The binder covers a mixed surface on its target: a greasy patch shared between strands and a helix, bordered by lysines, with an acidic residue close by at one edge. The target is the RelE toxin of a Bacteroides addiction module, a family best known for cutting messenger RNA on the ribosome. The binder is a nanobody that reaches this surface with all three of its CDR loops and one framework tryptophan. The structures here are modelled, and each mutant was judged by how its predicted interface scored, not by any measured affinity.

Target sequence: MLVFYSIQAFRNALTKLCSKPKEGYGSVVKDICNSFKDKSIEEIRINRDMVLNEDNFTIIKFRVPNSGQKLSKKDGFRLIYLVHKQREEITFLYIYPKRGPQGLITLKDNDIISLLKDYVDEKQDLVSHDIADNLG

Starting nanobody: QVQLQESGGGLVQAGGSLRLSCAASGSISSNFLLTWYRQAPGKQREWVATMDDLGLKFYASSVEGRFTLSRDNAKNTVYLQMNSLKPEDTAVYYCNLFTGSRDYWGQGTQVTVSS

The predicted pose of the binder on its target:
Amino acid sequence: MLVFYSIQAFRNALTKLCSKPKEGYGSVVKDICNSFKDKSIEEIRINRDMVLNEDNFTIIKFRVPNSGQKLSKKDGFRLIYLVHKQREEITFLYIYPKRGPQGLITLKDNDIISLLKDYVDEKQDLVSHDIADNLG
Amino acid sequence: QVQLQESGGGLVQAGGSLRLSCAASGSISSNFLLTWYRQAPGKQREWVATMDDLGLKFYASSVEGRFTLSRDNAKNTVYLQMNSLKPEDTAVYYCNLFTGSRDYWGQGTQVTVSS
């Protein structure tokens, strides 16, 4: 059974995305949840844009559609998450859109290191999420 | 307090190898990141490779396949094995330990790769 967590940087990014409804990012939570619903750990690990792959851990950049704007995975969101293989745990690290006012070309290496520092500081007290309840 | 000491730098011809060491003094908390950075003259410091307490390792694309992190638990030391060295790898290499919400830095070790 997969268990989901997040770090503060992900939650801050999510709040910012949804802070201006007219920008068209309101489906982001649903789109994330649909991407993980009924998935096995192996399906979550088999990914297109791996940042890092180790025996016990994988950091993944994943393309998520923006269903609210009818945008495909190419033009939707990018979700950065860490997979702890043995514990079957997923930790959401960051989320950003590809298009629109908050669009971002990509994350730089220093940004990834900063997310990992946040993870190290927070991993004793991570916030859990219920995929079936819109990350509740 | 944590103190870091880098060693293993030096002058090497292109295609050669060096092994850098980062030795940490004292007891480190169970949660950490150990990162190698490098800085060439006139350039910004760049990330090279990172290891965490659980064995997560990753590398900058410019060094992947050539550089390898490893850890000696008994010596509280992390190594950076640098193979197939190129002149563009010439830099001062810095070890950073992030633990307890703090960054600790070594003083750096010079790596010079001649053509």
């Amino acid at each position: 059974m997969l268990v989901f967590y997040s770090i503060q940087a992900f939650r801050n990014a999510l709040t910012k995305l949804c802070s201006k409804p007219k920008e068209g990012y309101g489906s982001v939570v649903k789109d994330i949840c649909n991407s993980f619903k009924d998935k096995s750990i192996e399906e979550i690990r088999i990914n297109r844009d791996m940042v890092l792959n180790e025996d016990n851990f994988t950091i993944i950049k994943f393309r998520v559609p923006n269903s609210g704007q009818k945008l495909s995975k190419k033009d939707g969101f990018r979700l950065i998450y860490l997979v702890h293989k043995q514990r079957e745990e997923i930790t959401f690290l960051y989320i950003y859109p590809k298009r629109g006012p908050q669009g971002l070309i990509t994350l730089k290496d220093n940004d990834i290191i900063s997310l990992l520092k946040d993870y190290v500081d927070e991993k004793q007290d991570l916030v859990s999420h219920d995929i079936a309840d819109n990350l509740g | 307090q944590v103190q870091l000491q880098e060693s293993g730098g030096g002058l090497v011809q292109a295609g050669g190898s060096l092994r850098l060491s980062c030795a940490a003094s004292g007891s480190i908390s169970s949660n950490f990141l150990l990162t190698w950075y490098r800085q060439a003259p006139g350039k910004q410091r760049e990330w090279v490779a990172t290891m965490d307490d659980l064995g997560l390792k990753f590398y900058a694309s410019s060094v992947e396949g050539r550089f390898t992190l490893s850890r000696d638990n008994a010596k509280n030391t992390v190594y950076l094995q640098m193979n197939s060295l190129k002149p563009e790898d010439t830099a001062v290499y810095y070890c950073n330990l992030f633990t307890g919400s703090r960054d600790y830095w070594g003083q750096g070790t010079q790596v010079t790769v001649s053509s």

In the starting model, the nanobody's Leu54, Leu56 and Phe58 in CDR2 sat on the greasy patch, touching target residues such as Phe57, Ile59 and Leu116, while its Trp47 lay against target Asp109 and Ile113. Leu33 in CDR1 and Phe98 in CDR3 covered target Lys117 and Val120. The polar contacts ran around them: binder Asp53 paired with target Lys123, Asn31 hydrogen-bonded to target Gln124, Ser101 to target Asp121, and Asp103 formed a salt bridge with target Lys117. Each mutant below was made from the best design so far, which at first was this one.

The first mutant carried lysine 57 to glutamate, at the end of CDR2. The lysine made only slight contact with target Leu52 and Glu54. The mutant scored level with the starting design, which was kept. Glu57 placed a negative charge near the target's own Glu54, an unfavorable pairing on paper, but the contact was probably too marginal to matter much.

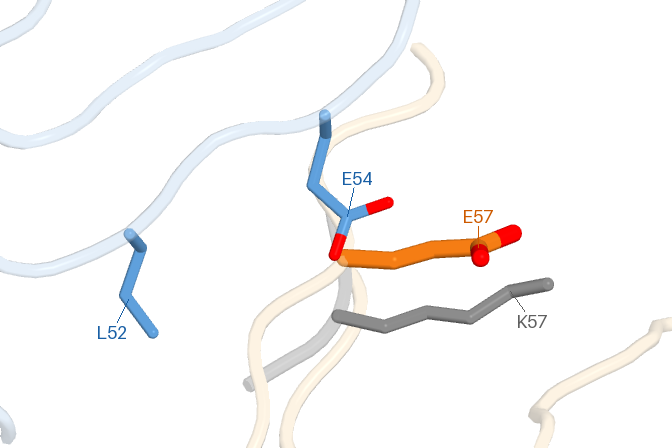
Lysine 57 to glutamate on the binder, with the old side chain in gray, the new one in orange, and target Leu52 and Glu54 in blue. Here and below, any dashes link polar atoms that lie close in one sampled model; a bond that most other predictions lack is treated as absent in the text.

Next came aspartate 103 to glutamate, in CDR3. Asp103 held a salt bridge with target Lys117. The mutant scored far below the best design so far, which did not change. The model no longer settled on a reliable placement for the binder, so there were no new contacts to read. Since the charge was the same, the longer side chain may simply have fitted poorly.

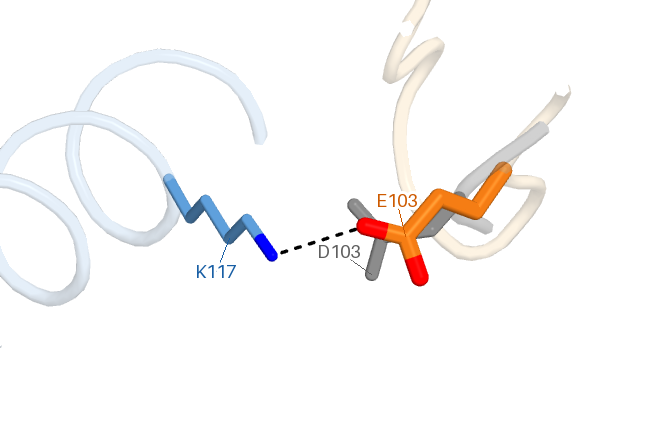
Aspartate 103 to glutamate on the binder, beside target Lys117.

The third mutant had phenylalanine 98 to glutamate, also in CDR3. The ring lay against target Lys117, Val120 and Asp121. This too scored far below, and the starting design stayed in place. No dependable pose came out of the model. A likely reason is that the mutation gave up the ring and brought a negative charge close to target Asp121.

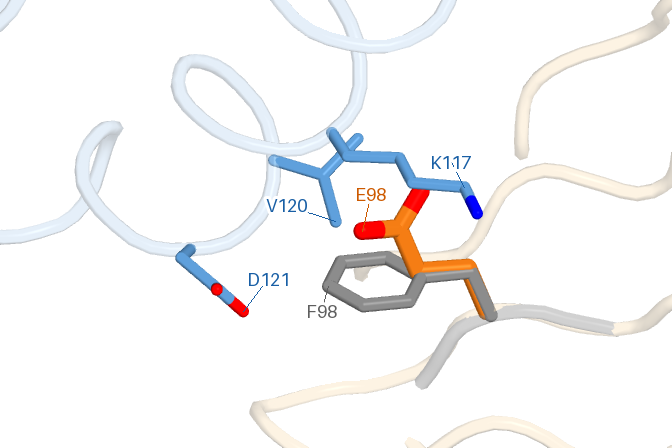
Phenylalanine 98 to glutamate, with the variant laid onto the earlier design's pose, near target Lys117, Val120 and Asp121.

Position 103 was then revisited with aspartate 103 to glycine, which removed the partner of target Lys117 altogether. Again the score fell far below that of the best design so far, and the mutation was dropped. The binder's placement was left uncertain. Glycine has no side chain with which to answer the lysine's charge, which probably explains at least part of the loss.

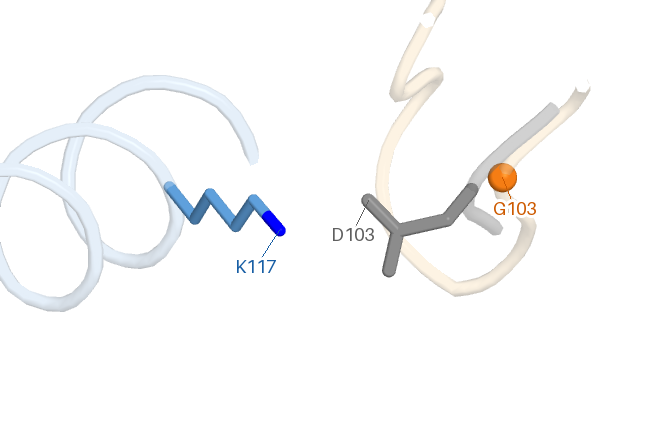
Aspartate 103 to glycine on the binder, beside target Lys117.

In CDR1, leucine 33 to aspartate was tried. Leu33 rested on target Leu116, Lys117 and Val120. The mutant finished far below the starting design, which was retained, and its pose could not be trusted. Putting a charged group against Leu116 and Val120 would be expected to cost more than the nearby lysine could repay.

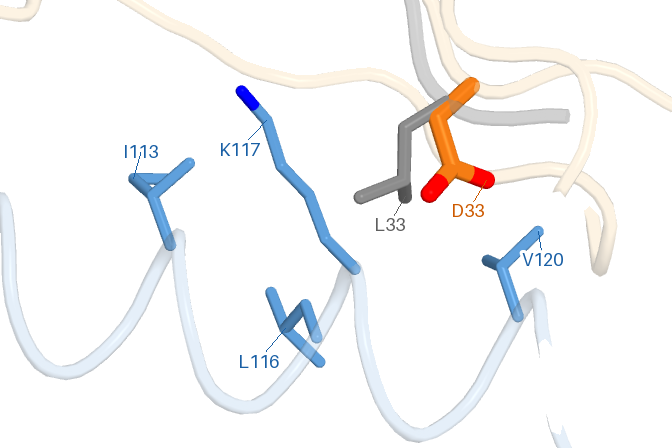
Leucine 33 to aspartate, with the variant laid onto the earlier design's pose, near target Ile113, Leu116, Lys117 and Val120.

The sixth mutant combined four mutations: asparagine 31 to glutamine, aspartate 53 to glutamine, phenylalanine 58 to leucine and phenylalanine 98 to tryptophan. Asn31 touched target Lys123 and hydrogen-bonded to Gln124; Asp53 formed a salt bridge with Lys123; Phe58 covered target Leu52, Ile59, Ile113 and Leu116; Phe98 sat on Lys117, Val120 and Asp121. Together they scored far below the best design so far, and none was kept. The binder had no well-defined placement. Losing the charge at 53 is a plausible contributor, but the four cannot be separated.

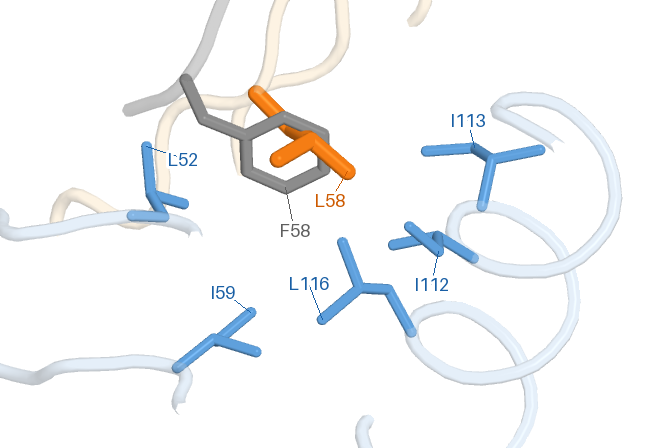
Phenylalanine 58 to leucine, one of the four mutations, near target Leu52, Ile59, Ile112, Ile113 and Leu116.

Serine 101 to aspartate followed, in CDR3. Ser101 hydrogen-bonded to target Asp121 through both its backbone and its side chain. The mutant scored far below, leaving the best design so far as it was, and the model offered no firm pose. Two negative charges facing each other, Asp101 on the binder and Asp121 on the target, would probably repel.

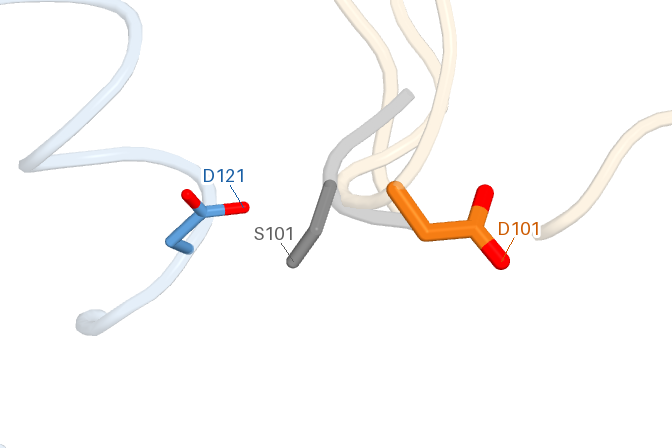
Serine 101 to aspartate on the binder, beside target Asp121.

The eighth mutant returned to position 98 with phenylalanine 98 to isoleucine, at the same contact with target Lys117, Val120 and Asp121. It landed far below the starting design, which remained the best so far. Its binding pose was unresolved. Isoleucine is greasy but has no ring, which suggests that hydrophobic character alone was not enough here.

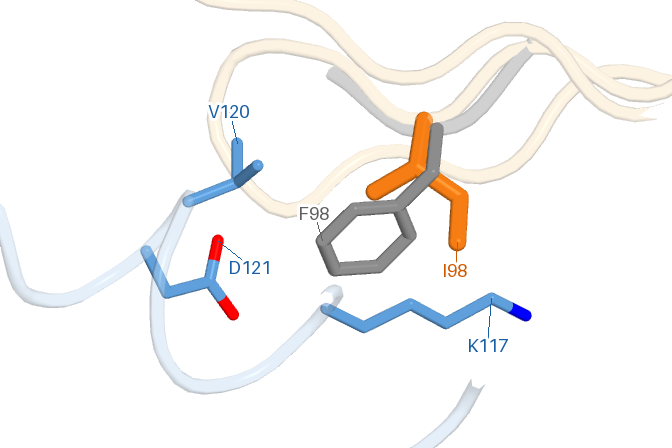
Phenylalanine 98 to isoleucine, with the variant laid onto the earlier design's pose, near target Lys117, Val120 and Asp121.

Phenylalanine 98 to tyrosine came next, with the same three target residues around the ring. This mutant scored above the starting design and replaced it as the best design so far. Tyr98 still lay on target Lys117 and Asp121, and it gained a hydrogen bond to Asp121. The hydrogen bond from Asn31 to target Gln124 and the one from the backbone of Ser101 to Asp121 were lost. Keeping the ring while adding a polar group suited to the acidic neighbor probably accounts for the gain.

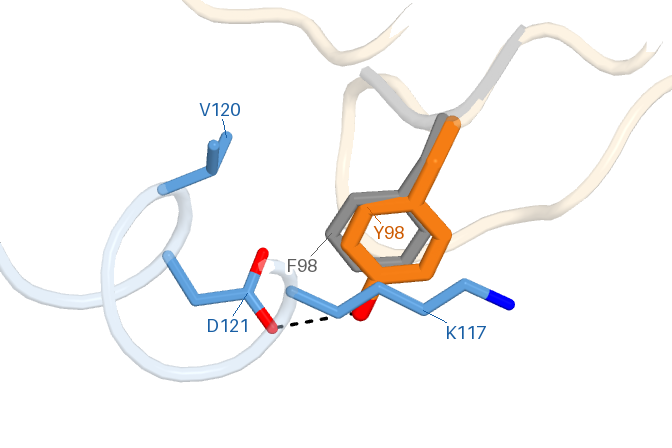
Phenylalanine 98 to tyrosine on the binder, near target Lys117, Val120 and Asp121.

With Tyr98 in place, leucine 56 to threonine was made in CDR2. Leu56 was in contact with target Glu54 and Phe57. The mutant dropped far below the Tyr98 design, which was carried on, and its placement was not predicted with any confidence. Threonine is smaller and more polar than leucine, so it likely covered this greasy ground less well.

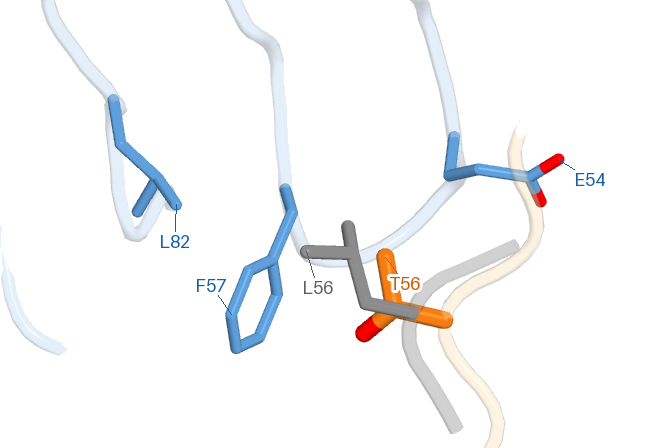
Leucine 56 to threonine on the binder, near target Glu54, Phe57 and Leu82.

Two positions away, leucine 54 to aspartate was tested. Leu54 sat against target Phe57. The mutant scored far above the best design so far and took its place. Asp54 kept the contact with Phe57 and formed salt bridges with target Arg87 and Lys123. Elsewhere, Asn31 regained its hydrogen bond to target Gln124, Asp52 now touched Phe57, and Leu56 touched Thr58. The likely reason is charge: an acid met two basic residues that leucine could not answer.

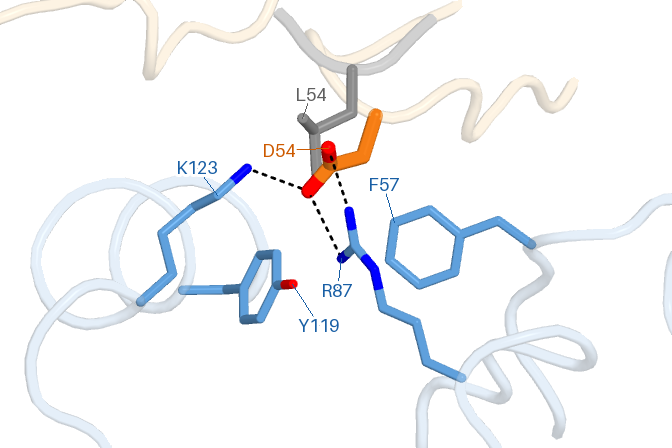
Leucine 54 to aspartate on the binder, near target Phe57, Arg87, Tyr119 and Lys123.

Aspartate 52 to glutamate then kept the charge but lengthened the side chain. Asp52 touched target Phe57 and formed a salt bridge with Lys123. The mutant scored no differently to speak of, and the best design so far was left alone. Glu52 kept the salt bridge but traded Phe57 for target Tyr119. The retained charge pairing probably explains why so little changed.

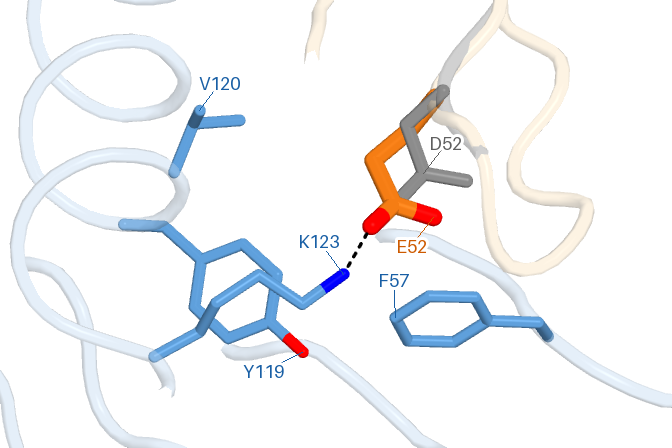
Aspartate 52 to glutamate on the binder, near target Phe57, Tyr119, Val120 and Lys123.

The next mutant joined phenylalanine 32 to tryptophan, aspartate 52 to glutamate, phenylalanine 58 to lysine and threonine 99 to glutamine. Phe32 only grazed target Val120, and Thr99 had no lasting contact with the target. Asp52 touched Phe57 and paired with Lys123, while Phe58 lay on target Ile59, Ile112 and Leu116. The combination scored above the best design so far, and all four mutations were carried forward. Glu52 kept both of its predecessor's contacts, Lys58 touched only Ile59, and positions 32 and 99 were as loosely engaged as before. The contacts do not explain the gain, and no single mutation can be credited with it.

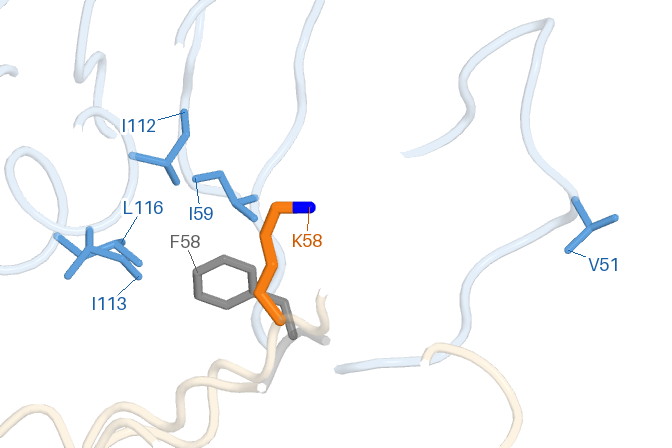
Phenylalanine 58 to lysine, one of the four mutations, near target Val51, Ile59, Ile112, Ile113 and Leu116.

Tyrosine 98 to arginine followed on this new background. Tyr98 touched target Lys117, Val120 and Asp121 and hydrogen-bonded to Asp121. The mutant scored far below, so Tyr98 stayed, and no trustworthy pose emerged. Arginine could in principle pair with Asp121, but it lacks the ring and would bring a positive charge near target Lys117, which may have outweighed that.

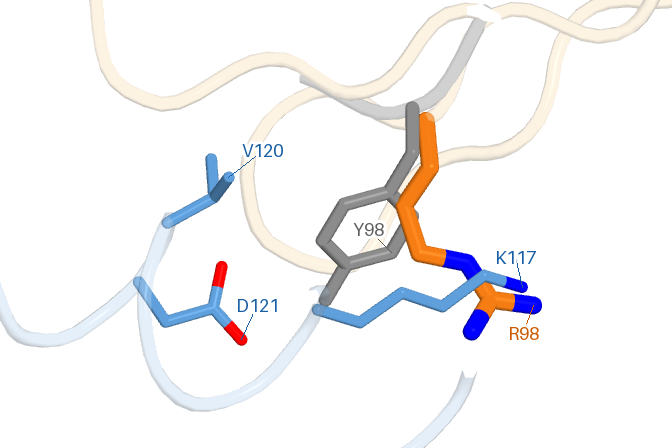
Tyrosine 98 to arginine, with the variant laid onto the earlier design's pose, near target Lys117, Val120 and Asp121.

Another mutant combined leucine 33 to valine, threonine 50 to serine, glutamate 52 to aspartate and leucine 56 to methionine. Leu33 covered target Leu116, Lys117 and Val120; Thr50 touched Ile113; Glu52 touched Phe57 and paired with Lys123; Leu56 met Phe57, Thr58, Leu82 and Leu116. The set scored far below the best design so far and was discarded, its pose left open. These are mild swaps, and the contacts do not show which one did the damage; smaller side chains at 33 and 50 may have loosened the packing.

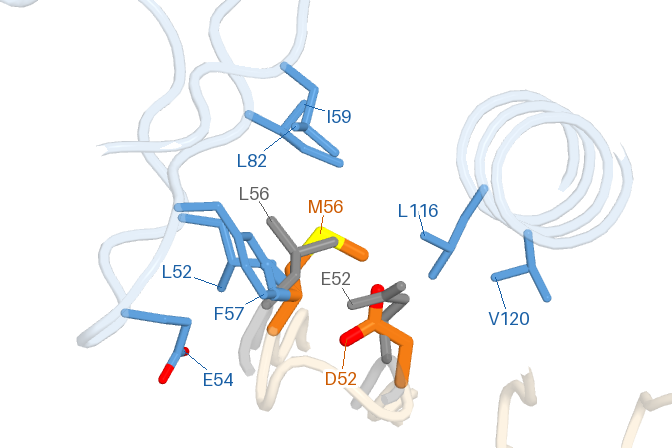
Leucine 56 to methionine and glutamate 52 to aspartate on the binder, near target Leu52, Glu54, Phe57, Ile59, Leu82, Leu116 and Val120.

The sixteenth mutant carried asparagine 31 to serine, aspartate 53 to serine, leucine 56 to glutamate and tyrosine 98 to histidine. Asn31 touched target Lys123 and Gln124, with a hydrogen bond to the latter; Asp53 paired with Lys123; Leu56 lay among Phe57, Thr58, Leu82 and Leu116; Tyr98 held Lys117, Val120 and Asp121. It scored far below, and the best design so far stood. The model could not place the binder reliably. A charge at 56 amid greasy target residues and the lost charge at 53 are both plausible causes, but they were not tested apart.

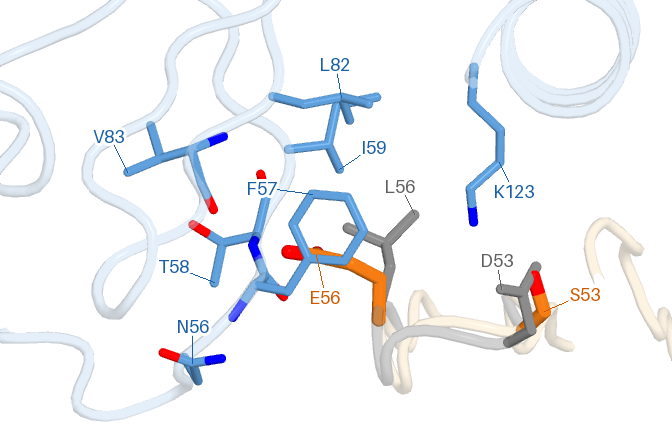
Leucine 56 to glutamate and aspartate 53 to serine, with the variant laid onto the earlier design's pose, near target Asn56, Phe57, Thr58, Ile59, Leu82, Val83 and Lys123.

The overall best was therefore the design from the thirteenth mutant, which carried tyrosine 98, aspartate 54, tryptophan 32, glutamate 52, lysine 58 and glutamine 99. It scored far above the starting nanobody, with a confidently modelled interface.

Final nanobody: QVQLQESGGGLVQAGGSLRLSCAASGSISSNWLLTWYRQAPGKQREWVATMEDDGLKKYASSVEGRFTLSRDNAKNTVYLQMNSLKPEDTAVYYCNLYQGSRDYWGQGTQVTVSS

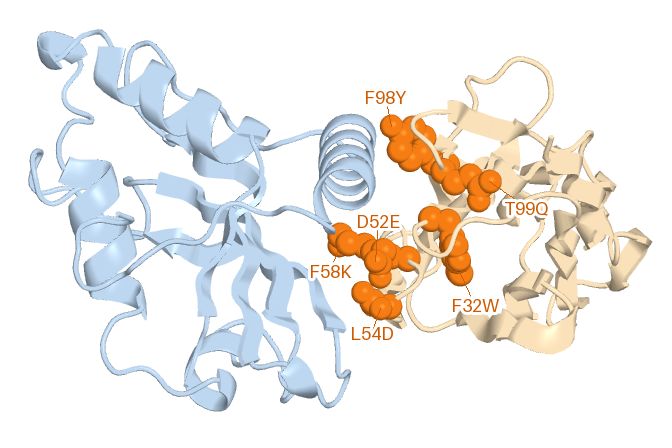
The whole final complex, with the target in pale blue, the binder in pale orange, and the side chains that differ from the start as orange spheres.

Taken together, the predictions favored a binder that answers this target's basic residues with acids and keeps its greasy patch covered. Around target Lys123 and Arg87, aspartate at 54 gave the clearest gain. Position 52 accepted either aspartate or glutamate when changed alone, and Asp53 also paired with Lys123, though its replacements were only tried in company. At 103, facing target Lys117, aspartate was favored over both glutamate and glycine, so length seemed to matter as well as charge.

At 98 the predictions favored an aromatic ring with a hydroxyl, tyrosine over phenylalanine; glutamate, isoleucine and arginine all fared badly there, while tryptophan and histidine were never tested alone. Leucine suited 33 and 56, where aspartate and threonine, respectively, scored far lower. Position 58 was more forgiving, since lysine was tolerated there within a winning set. Near target Asp121, an added acid at 98 or 101 is best avoided, and Ser101 is worth keeping. Asn31 held steady contacts in the final model, but its own contribution remains untested.